# Swaps in a nanobody against a nucleotidyltransferase domain

The target is a nucleotidyltransferase domain-containing protein from the Bacteroidota/Chlorobiota group.

Target sequence: MDQAAVLEIVHRYAEAIREKFEFNRLFLFGSYAKGSFHEDSDIDIAVVFSDFDNALYMQWELMRLRRDLDIRIEPHPFRERDFEVSNPLVHEILQSGLEIKAEKVQH

Starting nanobody, numbered sequentially along the chain: QVQLQESGGGLVQAGGSLRLSCTYSGQISSIRSLGWFRQAPGKERETVATIIIRSGFTQYADAVKGRFTISRDNAKDTVYLEMNSLKPEDTAVYYCASYDPSGRREVEQNWGQGTQVTVSS

In silico complex, binder last:
Amino acid sequence: MDQAAVLEIVHRYAEAIREKFEFNRLFLFGSYAKGSFHEDSDIDIAVVFSDFDNALYMQWELMRLRRDLDIRIEPHPFRERDFEVSNPLVHEILQSGLEIKAEKVQH
Amino acid sequence: QVQLQESGGGLVQAGGSLRLSCTYSGQISSIRSLGWFRQAPGKERETVATIIIRSGFTQYADAVKGRFTISRDNAKDTVYLEMNSLKPEDTAVYYCASYDPSGRREVEQNWGQGTQVTVSS
């Protein structure tokens, strides 16, 4: 599966999330963003929210939303105030991640 | 099933340090994230710190950021909470928990008995 096919899955996932939650930014990162993926690679997605108090619960909700799309989706929720370059994972996301803009293709 | 067991609580002076341990066993391959929670008397249980197992990414409650560190040792199937610069406000029973993405209730699945942390002024 190529990167373009993965990006389509990620856009559909972003739409599914937005039907239930407001988020600020969403990124594809990891091997699929860098082009170093293989068949068993996770589809790593960062979702940046204004706030939440329970990251485990937020991740669980995001995991439920993948079930009709692709089970390789691995969601990573962030609060806006934690999404800063001093965090090595955030640095990677900003360095090599692909941001998914809310107003993608439309029908 | 995943079983979680907390340890390391105790009485400490303000400004002191403690390390809590959470050992997990059972179907540990199903664990996607682990967290430390706390409940003070008369208050609701609140999130303290979480770790996503695959990426190692951690997030913290604002009240503990910069003072507490969550980490893991996969060889020992253990997650730690290093607590430094402790304040009386940190006094609570601390619980380790995990979410099971298979749809089980998050709060009932794998709460241990908790470990009491008491910070004296």

Nothing here has been measured; all structures and effects on binding are a model's predictions.

1. Honestly, the p.Arg32Gln/p.Gln109Pro mutant looks like a large improvement on the start in predicted binding. In CDR1, Arg32 forms a salt bridge with target Glu74 but sits near the like charge of target Arg66. Neutral Gln32 gives up both and packs against target Met63. Position 109, in CDR3, has no steady contact either way, though proline may stiffen the loop. Binder Ser55 and the Asp100 backbone gain hydrogen bonds to target His76 and Trp60, respectively. Either swap could be responsible, and both go forward in the running best.

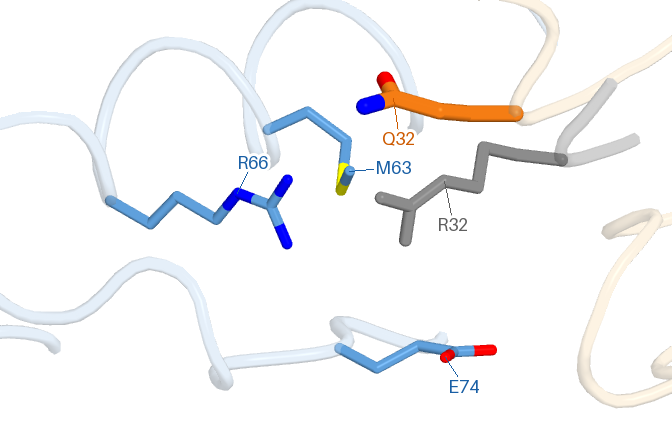
Close-up of p.Arg32Gln with target Met63, Arg66 and Glu74, showing the old side chain in gray, the new in orange and the target's residues in blue. Only one of the repeated predictions is pictured each time, with dashes for its possible hydrogen bonds; a bond that most other predictions lack is treated as absent in the text.

2. Next is p.Gln32Arg/p.Ser55Thr, and predicted affinity worsens. Arg32 keeps the contact with target Met63 and recovers the Glu74 salt bridge, along with the unfavorable neighbor Arg66. In CDR2, Thr55 preserves serine's hydrogen bond to target His76 and adds packing there. These richer contacts do not explain the decline, and neither swap is kept.

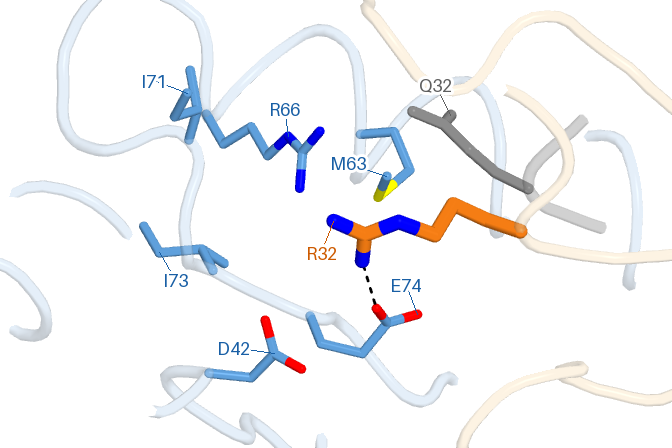
Close-up of p.Gln32Arg with target Asp42, Met63, Arg66, Ile71, Ile73 and Glu74.

3. With p.Ile52Phe/p.Tyr99Phe, modelled binding deteriorates sharply versus the running best. Ile52 in CDR2 lies against target Gln59 and His76, while Tyr99 in CDR3 covers Leu56, Tyr57 and Trp60 on a target helix. One swap adds bulk and the other removes a hydroxyl. The design has no reliable pose, so I cannot tell which matters.

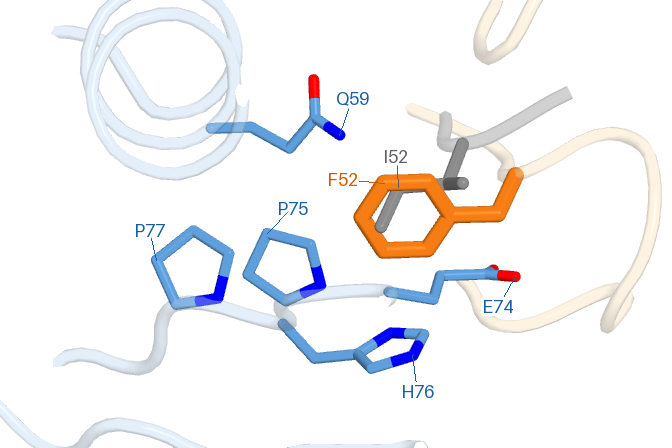
Close-up of p.Ile52Phe with target Gln59, Glu74, Pro75, His76 and Pro77.

4. The p.Leu34Met/p.Arg54His mutant looks like a big step backward in predicted binding. Leu34 in CDR1 only grazes target Leu56, as Arg54 in CDR2 does target Glu74, yet the model cannot place the mutant convincingly. Histidine is shorter and mostly neutral, so it may suit this acidic neighborhood less well. Methionine could equally be disturbing the nanobody's own packing.

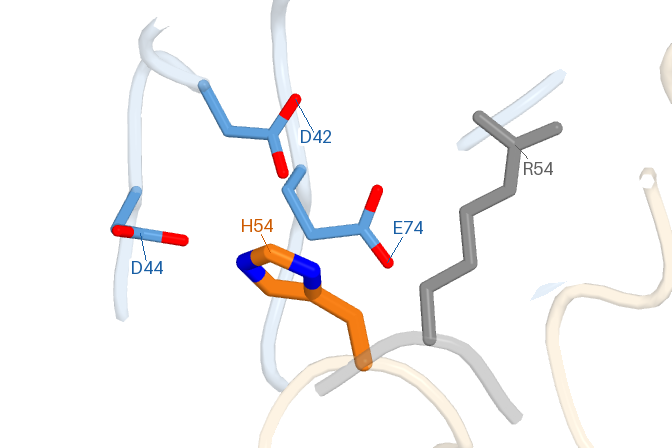
Close-up of p.Arg54His with target Asp42, Asp44 and Glu74.

5. For p.Pro101Ser/p.Arg104Gly, predicted affinity is much worse. Both CDR3 residues brush target Trp60, and Arg104 also skims target Arg64. After the swaps, no dependable pose emerges. Such light contacts hardly account for that, but removing a proline and adding a glycine both free the backbone, so I suspect a looser loop.

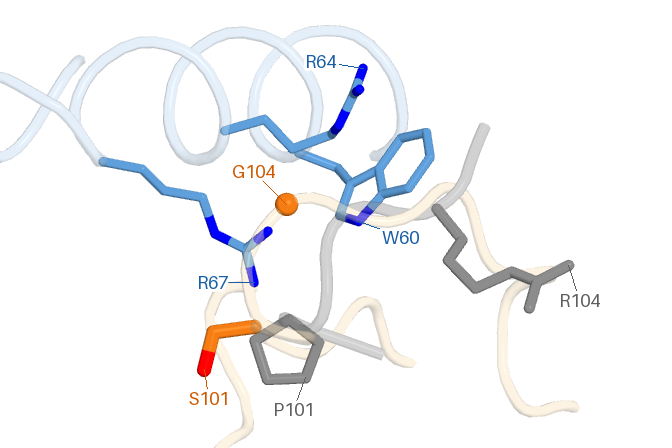
Close-up of p.Arg104Gly and p.Pro101Ser, laid onto the earlier design's pose, with target Trp60, Arg64 and Arg67.

6. With p.Phe57Met/p.Tyr99Trp, computed binding falls far below the running best. Phe57 in CDR2 rests against target His76, Phe78 and Leu89, and Tyr99 against target Leu56, Tyr57 and Trp60. The design trades one flat ring for a flexible chain and enlarges the other, and its placement becomes uncertain. Two hydrophobic patches change at once, so the cost cannot be divided between them.

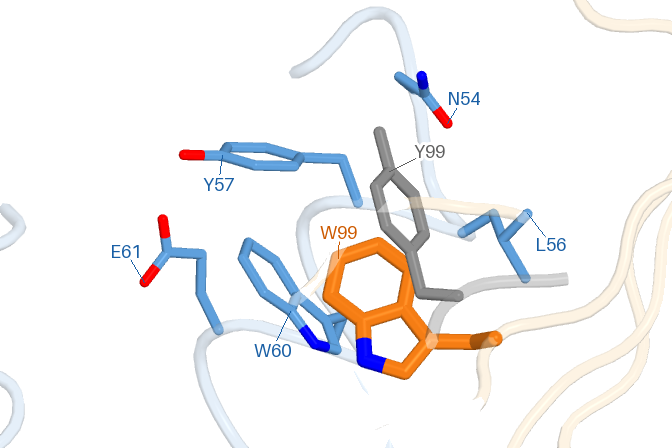
Close-up of p.Tyr99Trp, laid onto the earlier design's pose, with target Asn54, Leu56, Tyr57, Trp60 and Glu61.

7. Honestly, the p.Phe57Tyr/p.Arg105Tyr mutant looks like a major step backward in the predictions. Tyr57 keeps target Phe78 and picks up Asp82, but leaves His76 and Leu89; perhaps the hydroxyl draws the ring toward more polar surroundings. In CDR3, Tyr105 touches target Trp60 and Arg64 as lightly as arginine does. Binder Ile52 also loses target His76, and the binder's Ser102 backbone loses its hydrogen bond to target Arg67.

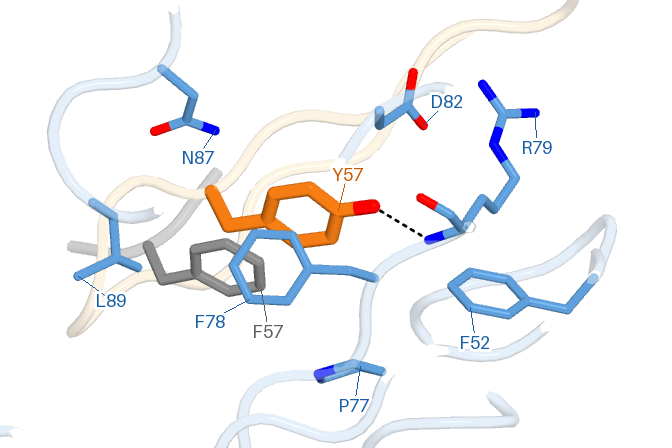
Close-up of p.Phe57Tyr with target Phe52, Pro77, Phe78, Arg79, Asp82, Asn87 and Leu89.

8. Next comes p.Gly35Leu/p.Asp100Asn, and expected affinity drops steeply. In CDR1, Leu35 packs against target Leu56, which glycine scarcely reaches, while Asn100 in CDR3 loses the backbone hydrogen bond to target Trp60. The pose shifts. Binder Gln32 gains a hydrogen bond to target Glu74, but binder Phe37, Thr47 and Thr50 let go of target Asn54, Asp53 and Ala55, respectively. The leucine may be wedging the surfaces apart.

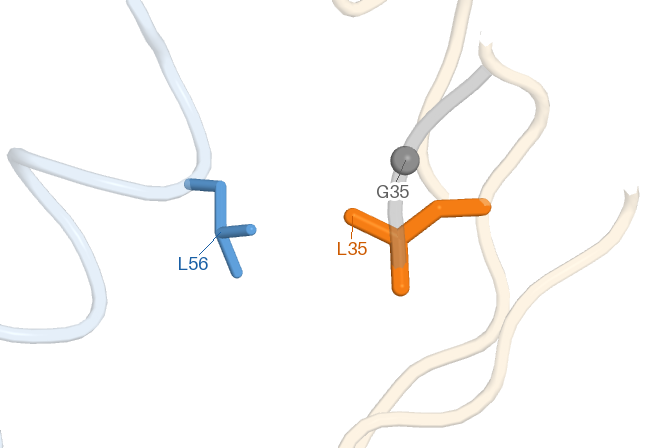
Close-up of p.Gly35Leu with target Leu56.

9. With p.Ser33Tyr/p.Gln59Met, predicted binding deteriorates badly versus the running best. Ser33 in CDR1 is in slight contact with target Leu56 and Gln59. The binder's own Gln59, in CDR2, packs on target Phe52 and Ala55 and hydrogen-bonds to the backbone of target Pro77. Methionine cannot replace that polar bond, and tyrosine may be too large for serine's place. These remain guesses, since the mutant finds no trustworthy pose.

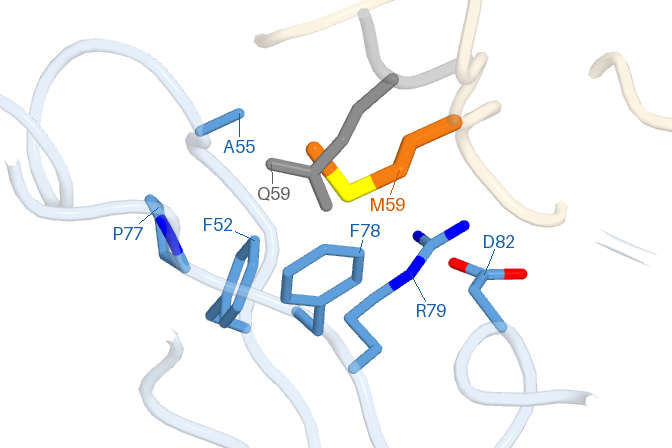
Close-up of p.Gln59Met with target Phe52, Ala55, Pro77, Phe78, Arg79 and Asp82.

10. The p.Gln32Arg/p.Ile52Phe mutant looks like a clear improvement in predicted binding. Arg32 exchanges packing on target Met63 for the Glu74 salt bridge, again close to Arg66. Where Ile52 meets target Gln59 and His76, binder Phe52 spans target Ala55, Gln59 and Pro77, plausibly filling the space between helix and strand better. Binder Ser33 now packs on target Leu56 and hydrogen-bonds to target Gln59, although the bonds from binder Ser55 and Asp100 disappear. Each swap has already appeared in a poorer design, so the pairing matters, and the result casts suspicion on Phe99 in design 3. Both swaps join the running best.

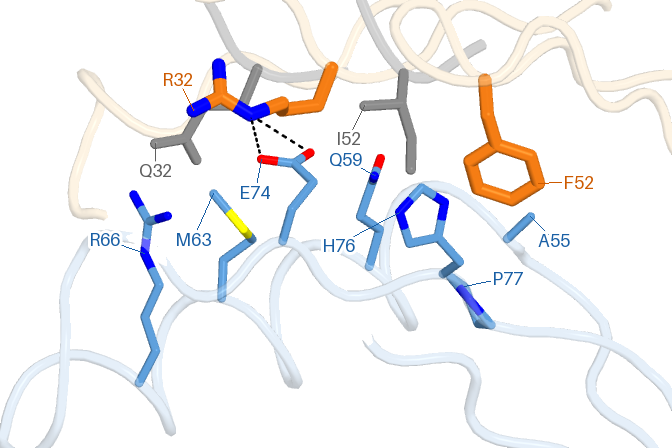
Close-up of p.Ile52Phe and p.Gln32Arg with target Ala55, Gln59, Met63, Arg66, Glu74, His76 and Pro77.

11. For p.Phe52Arg/p.Glu108Tyr, predicted affinity is far worse. Binder Phe52 occupies a largely uncharged site made by target Ala55, Gln59 and Pro77, and Glu108 in CDR3 leans on target Tyr57. The model cannot settle on a pose for the mutant. Burying arginine's charge in the ring's place could be costly, though the new tyrosine may contribute too.

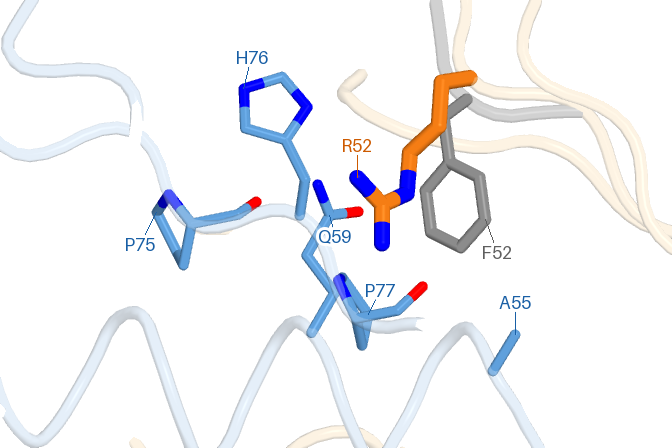
Close-up of p.Phe52Arg, laid onto the earlier design's pose, with target Ala55, Gln59, Pro75, His76 and Pro77.

12. With p.Ser55Thr/p.Tyr99Phe, modelled binding is much weaker than in the running best. Thr55 packs against target Leu89, which serine only brushes. Phe99 holds on to target Gln59, Trp60 and Met63 but loses Leu56. Binder Arg54 switches its salt bridge from target Glu74 to Asp44, binder Phe52 leaves target Ala55, and binder Gln59 leaves target Phe52. The tyrosine hydroxyl may help seat the ring, although no specific hydrogen bond shows this.

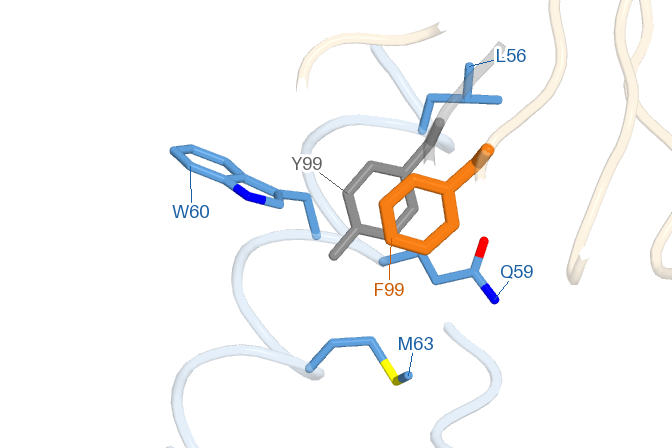
Close-up of p.Tyr99Phe with target Leu56, Gln59, Trp60 and Met63.

13. Honestly, the p.Ile53Thr/p.Tyr99Phe mutant looks like a long step backward in computed binding, and it has no credible pose. Ile53 in CDR2 makes no lasting target contact, so any effect of threonine is probably on the loop itself. Tyr99, by contrast, touches target Leu56, Gln59, Trp60 and Met63. Phe99 has now fared badly with different partners, making it the likelier cause.

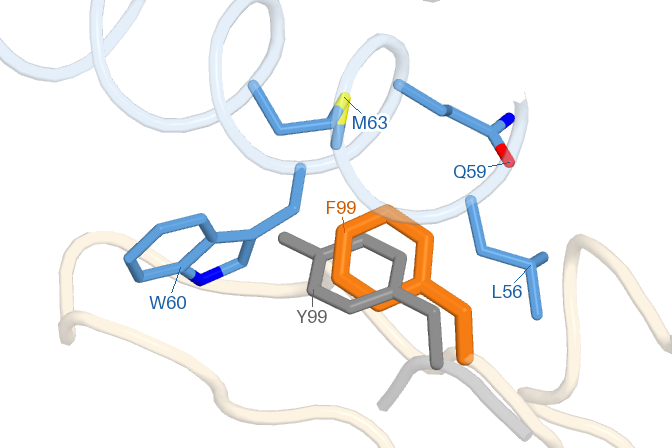
Close-up of p.Tyr99Phe with target Leu56, Gln59, Trp60 and Met63.

14. Next is p.Ser55Thr/p.Glu106Pro, and predicted affinity is about maintained. Thr55 again packs against target Leu89, and Pro106 in CDR3 skims target Trp60 just as glutamate does. As in design 12, binder Arg54 moves from target Glu74 to Asp44 and binder Phe52 leaves target Ala55. Those rearrangements therefore seem tolerable, which points further toward Phe99 in that design. The running best stays unchanged.

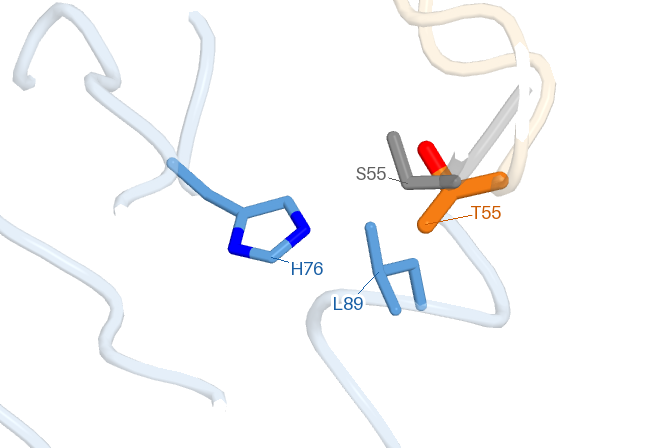
Close-up of p.Ser55Thr with target His76 and Leu89.

15. With p.Phe57Val/p.Tyr99Phe, expected binding deteriorates greatly versus the running best. Valine retains target Phe78 and Asp82 but no longer reaches Asn87 and Leu89, as befits a shorter side chain. Phe99 keeps target Leu56, Gln59 and Trp60 while losing Met63, and binder Pro109 comes away from target Leu56 and Tyr57. Packing thins at both aromatic sites, so valine's own cost is unclear.

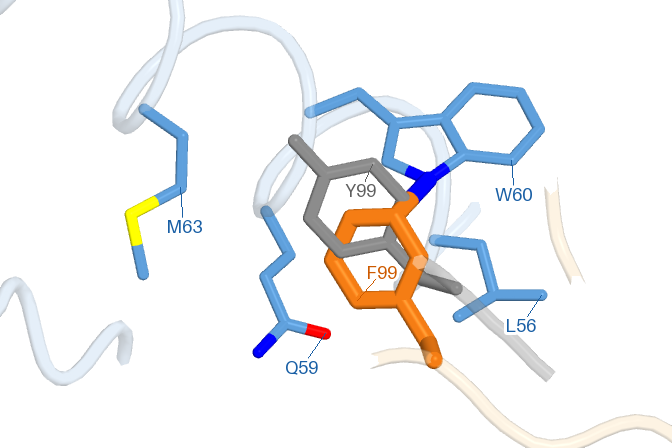
Close-up of p.Tyr99Phe with target Leu56, Gln59, Trp60 and Met63.

16. The p.Ser55Thr/p.Pro101Leu mutant looks like a step backward in predicted binding. Thr55 gains its packing on target Leu89, and Leu101 meets target Met63 as proline does. The charges even look better, with binder Glu106 bridging to target Arg67 and binder Arg32 clear of target Arg66. Contacts do not explain this result. Since Thr55 is tolerated in design 14, I suspect the loss of proline's backbone restraint.

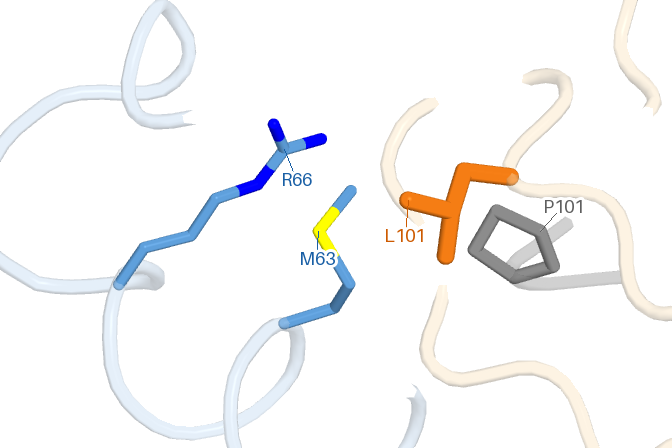
Close-up of p.Pro101Leu with target Met63 and Arg66.

17. For p.Ser98Met/p.Val107Ile, modelled affinity worsens greatly. In CDR3, position 98 only grazes target Leu56 and position 107 has no steady contact, before or after. The losses lie elsewhere, as binder Ser33 leaves target Leu56 and binder Tyr99 leaves target Gln59. The added bulk may nudge the loops out of place, but the contact changes are modest for so large a drop.

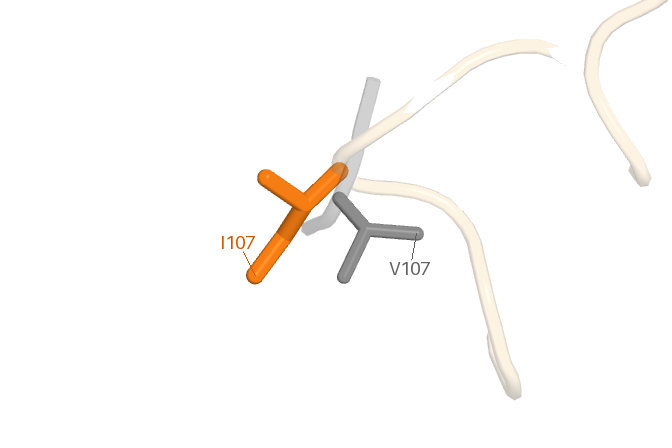
Close-up of p.Val107Ile, with no target residue near enough to be drawn.

18. With p.Phe52His/p.Pro101Gly, predicted binding falls well below the running best, by a large margin. His52 only brushes target Gln59 and His76, where phenylalanine packs against Ala55, Gln59 and Pro77. Gly101 trades packing on target Met63 for a backbone hydrogen bond to target Arg66, and binder Pro109 loses target Tyr57. A smaller, more polar ring and a more flexible CDR3 could each contribute.

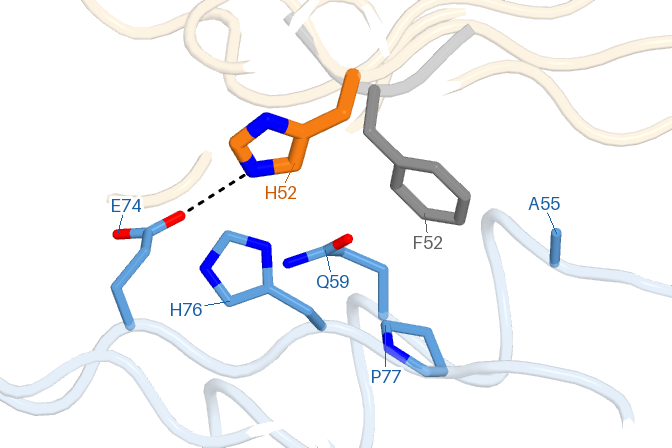
Close-up of p.Phe52His with target Ala55, Gln59, Glu74, His76 and Pro77.

The overall best is design 10. With Arg32 restored, it differs from the start only by p.Ile52Phe/p.Gln109Pro. Its predicted binding is far better than the start's, though the modelled interface is only moderately confident.

Final sequence: QVQLQESGGGLVQAGGSLRLSCTYSGQISSIRSLGWFRQAPGKERETVATIFIRSGFTQYADAVKGRFTISRDNAKDTVYLEMNSLKPEDTAVYYCASYDPSGRREVEPNWGQGTQVTVSS

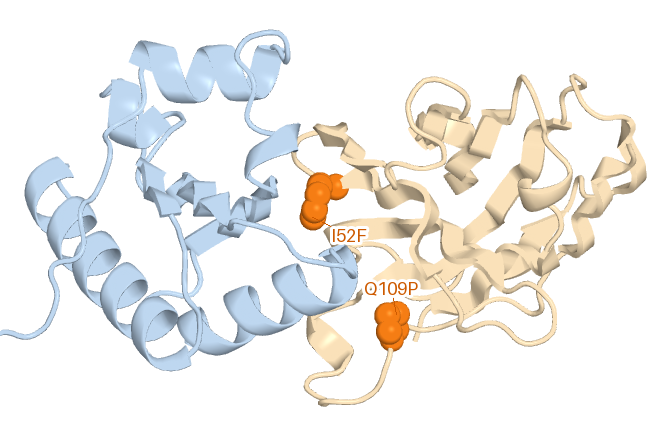
The whole final complex, with the target in pale blue, the binder in pale orange and the side chains that differ from the start as orange spheres.

For this target, the predictions favor close packing along the helix that carries Leu56, Tyr57, Trp60 and Met63. The binder supplies it with a tyrosine at 99, supported by prolines at 101 and 109. They also favor phenylalanine at binder position 52, between target Ala55, Gln59 and Pro77, and at 57, against target Phe78 and Leu89.

Around that packing, the favored design has complementary charges. Binder Arg32 and Arg54 face target Glu74, with Arg54 also reaching Asp42, while framework Asp62 and Lys65 pair with target Arg81 and Asp82. Position 32 also accommodates glutamine. Framework Phe37 and Thr47 and CDR2 Thr50 hold the target's Asp53 to Leu56 stretch, although, like Asp62 and Lys65, they are never swapped.

The predictions argue against replacing binder Tyr99 or Phe57, even with similar rings, against charged or polar residues at 52, and against giving up Pro101. Added bulk at 33, 35 or 98 also appears only in much poorer designs. Because every swap comes with a partner, these preferences are inferences, strongest where the pattern recurs, as it does for Tyr99.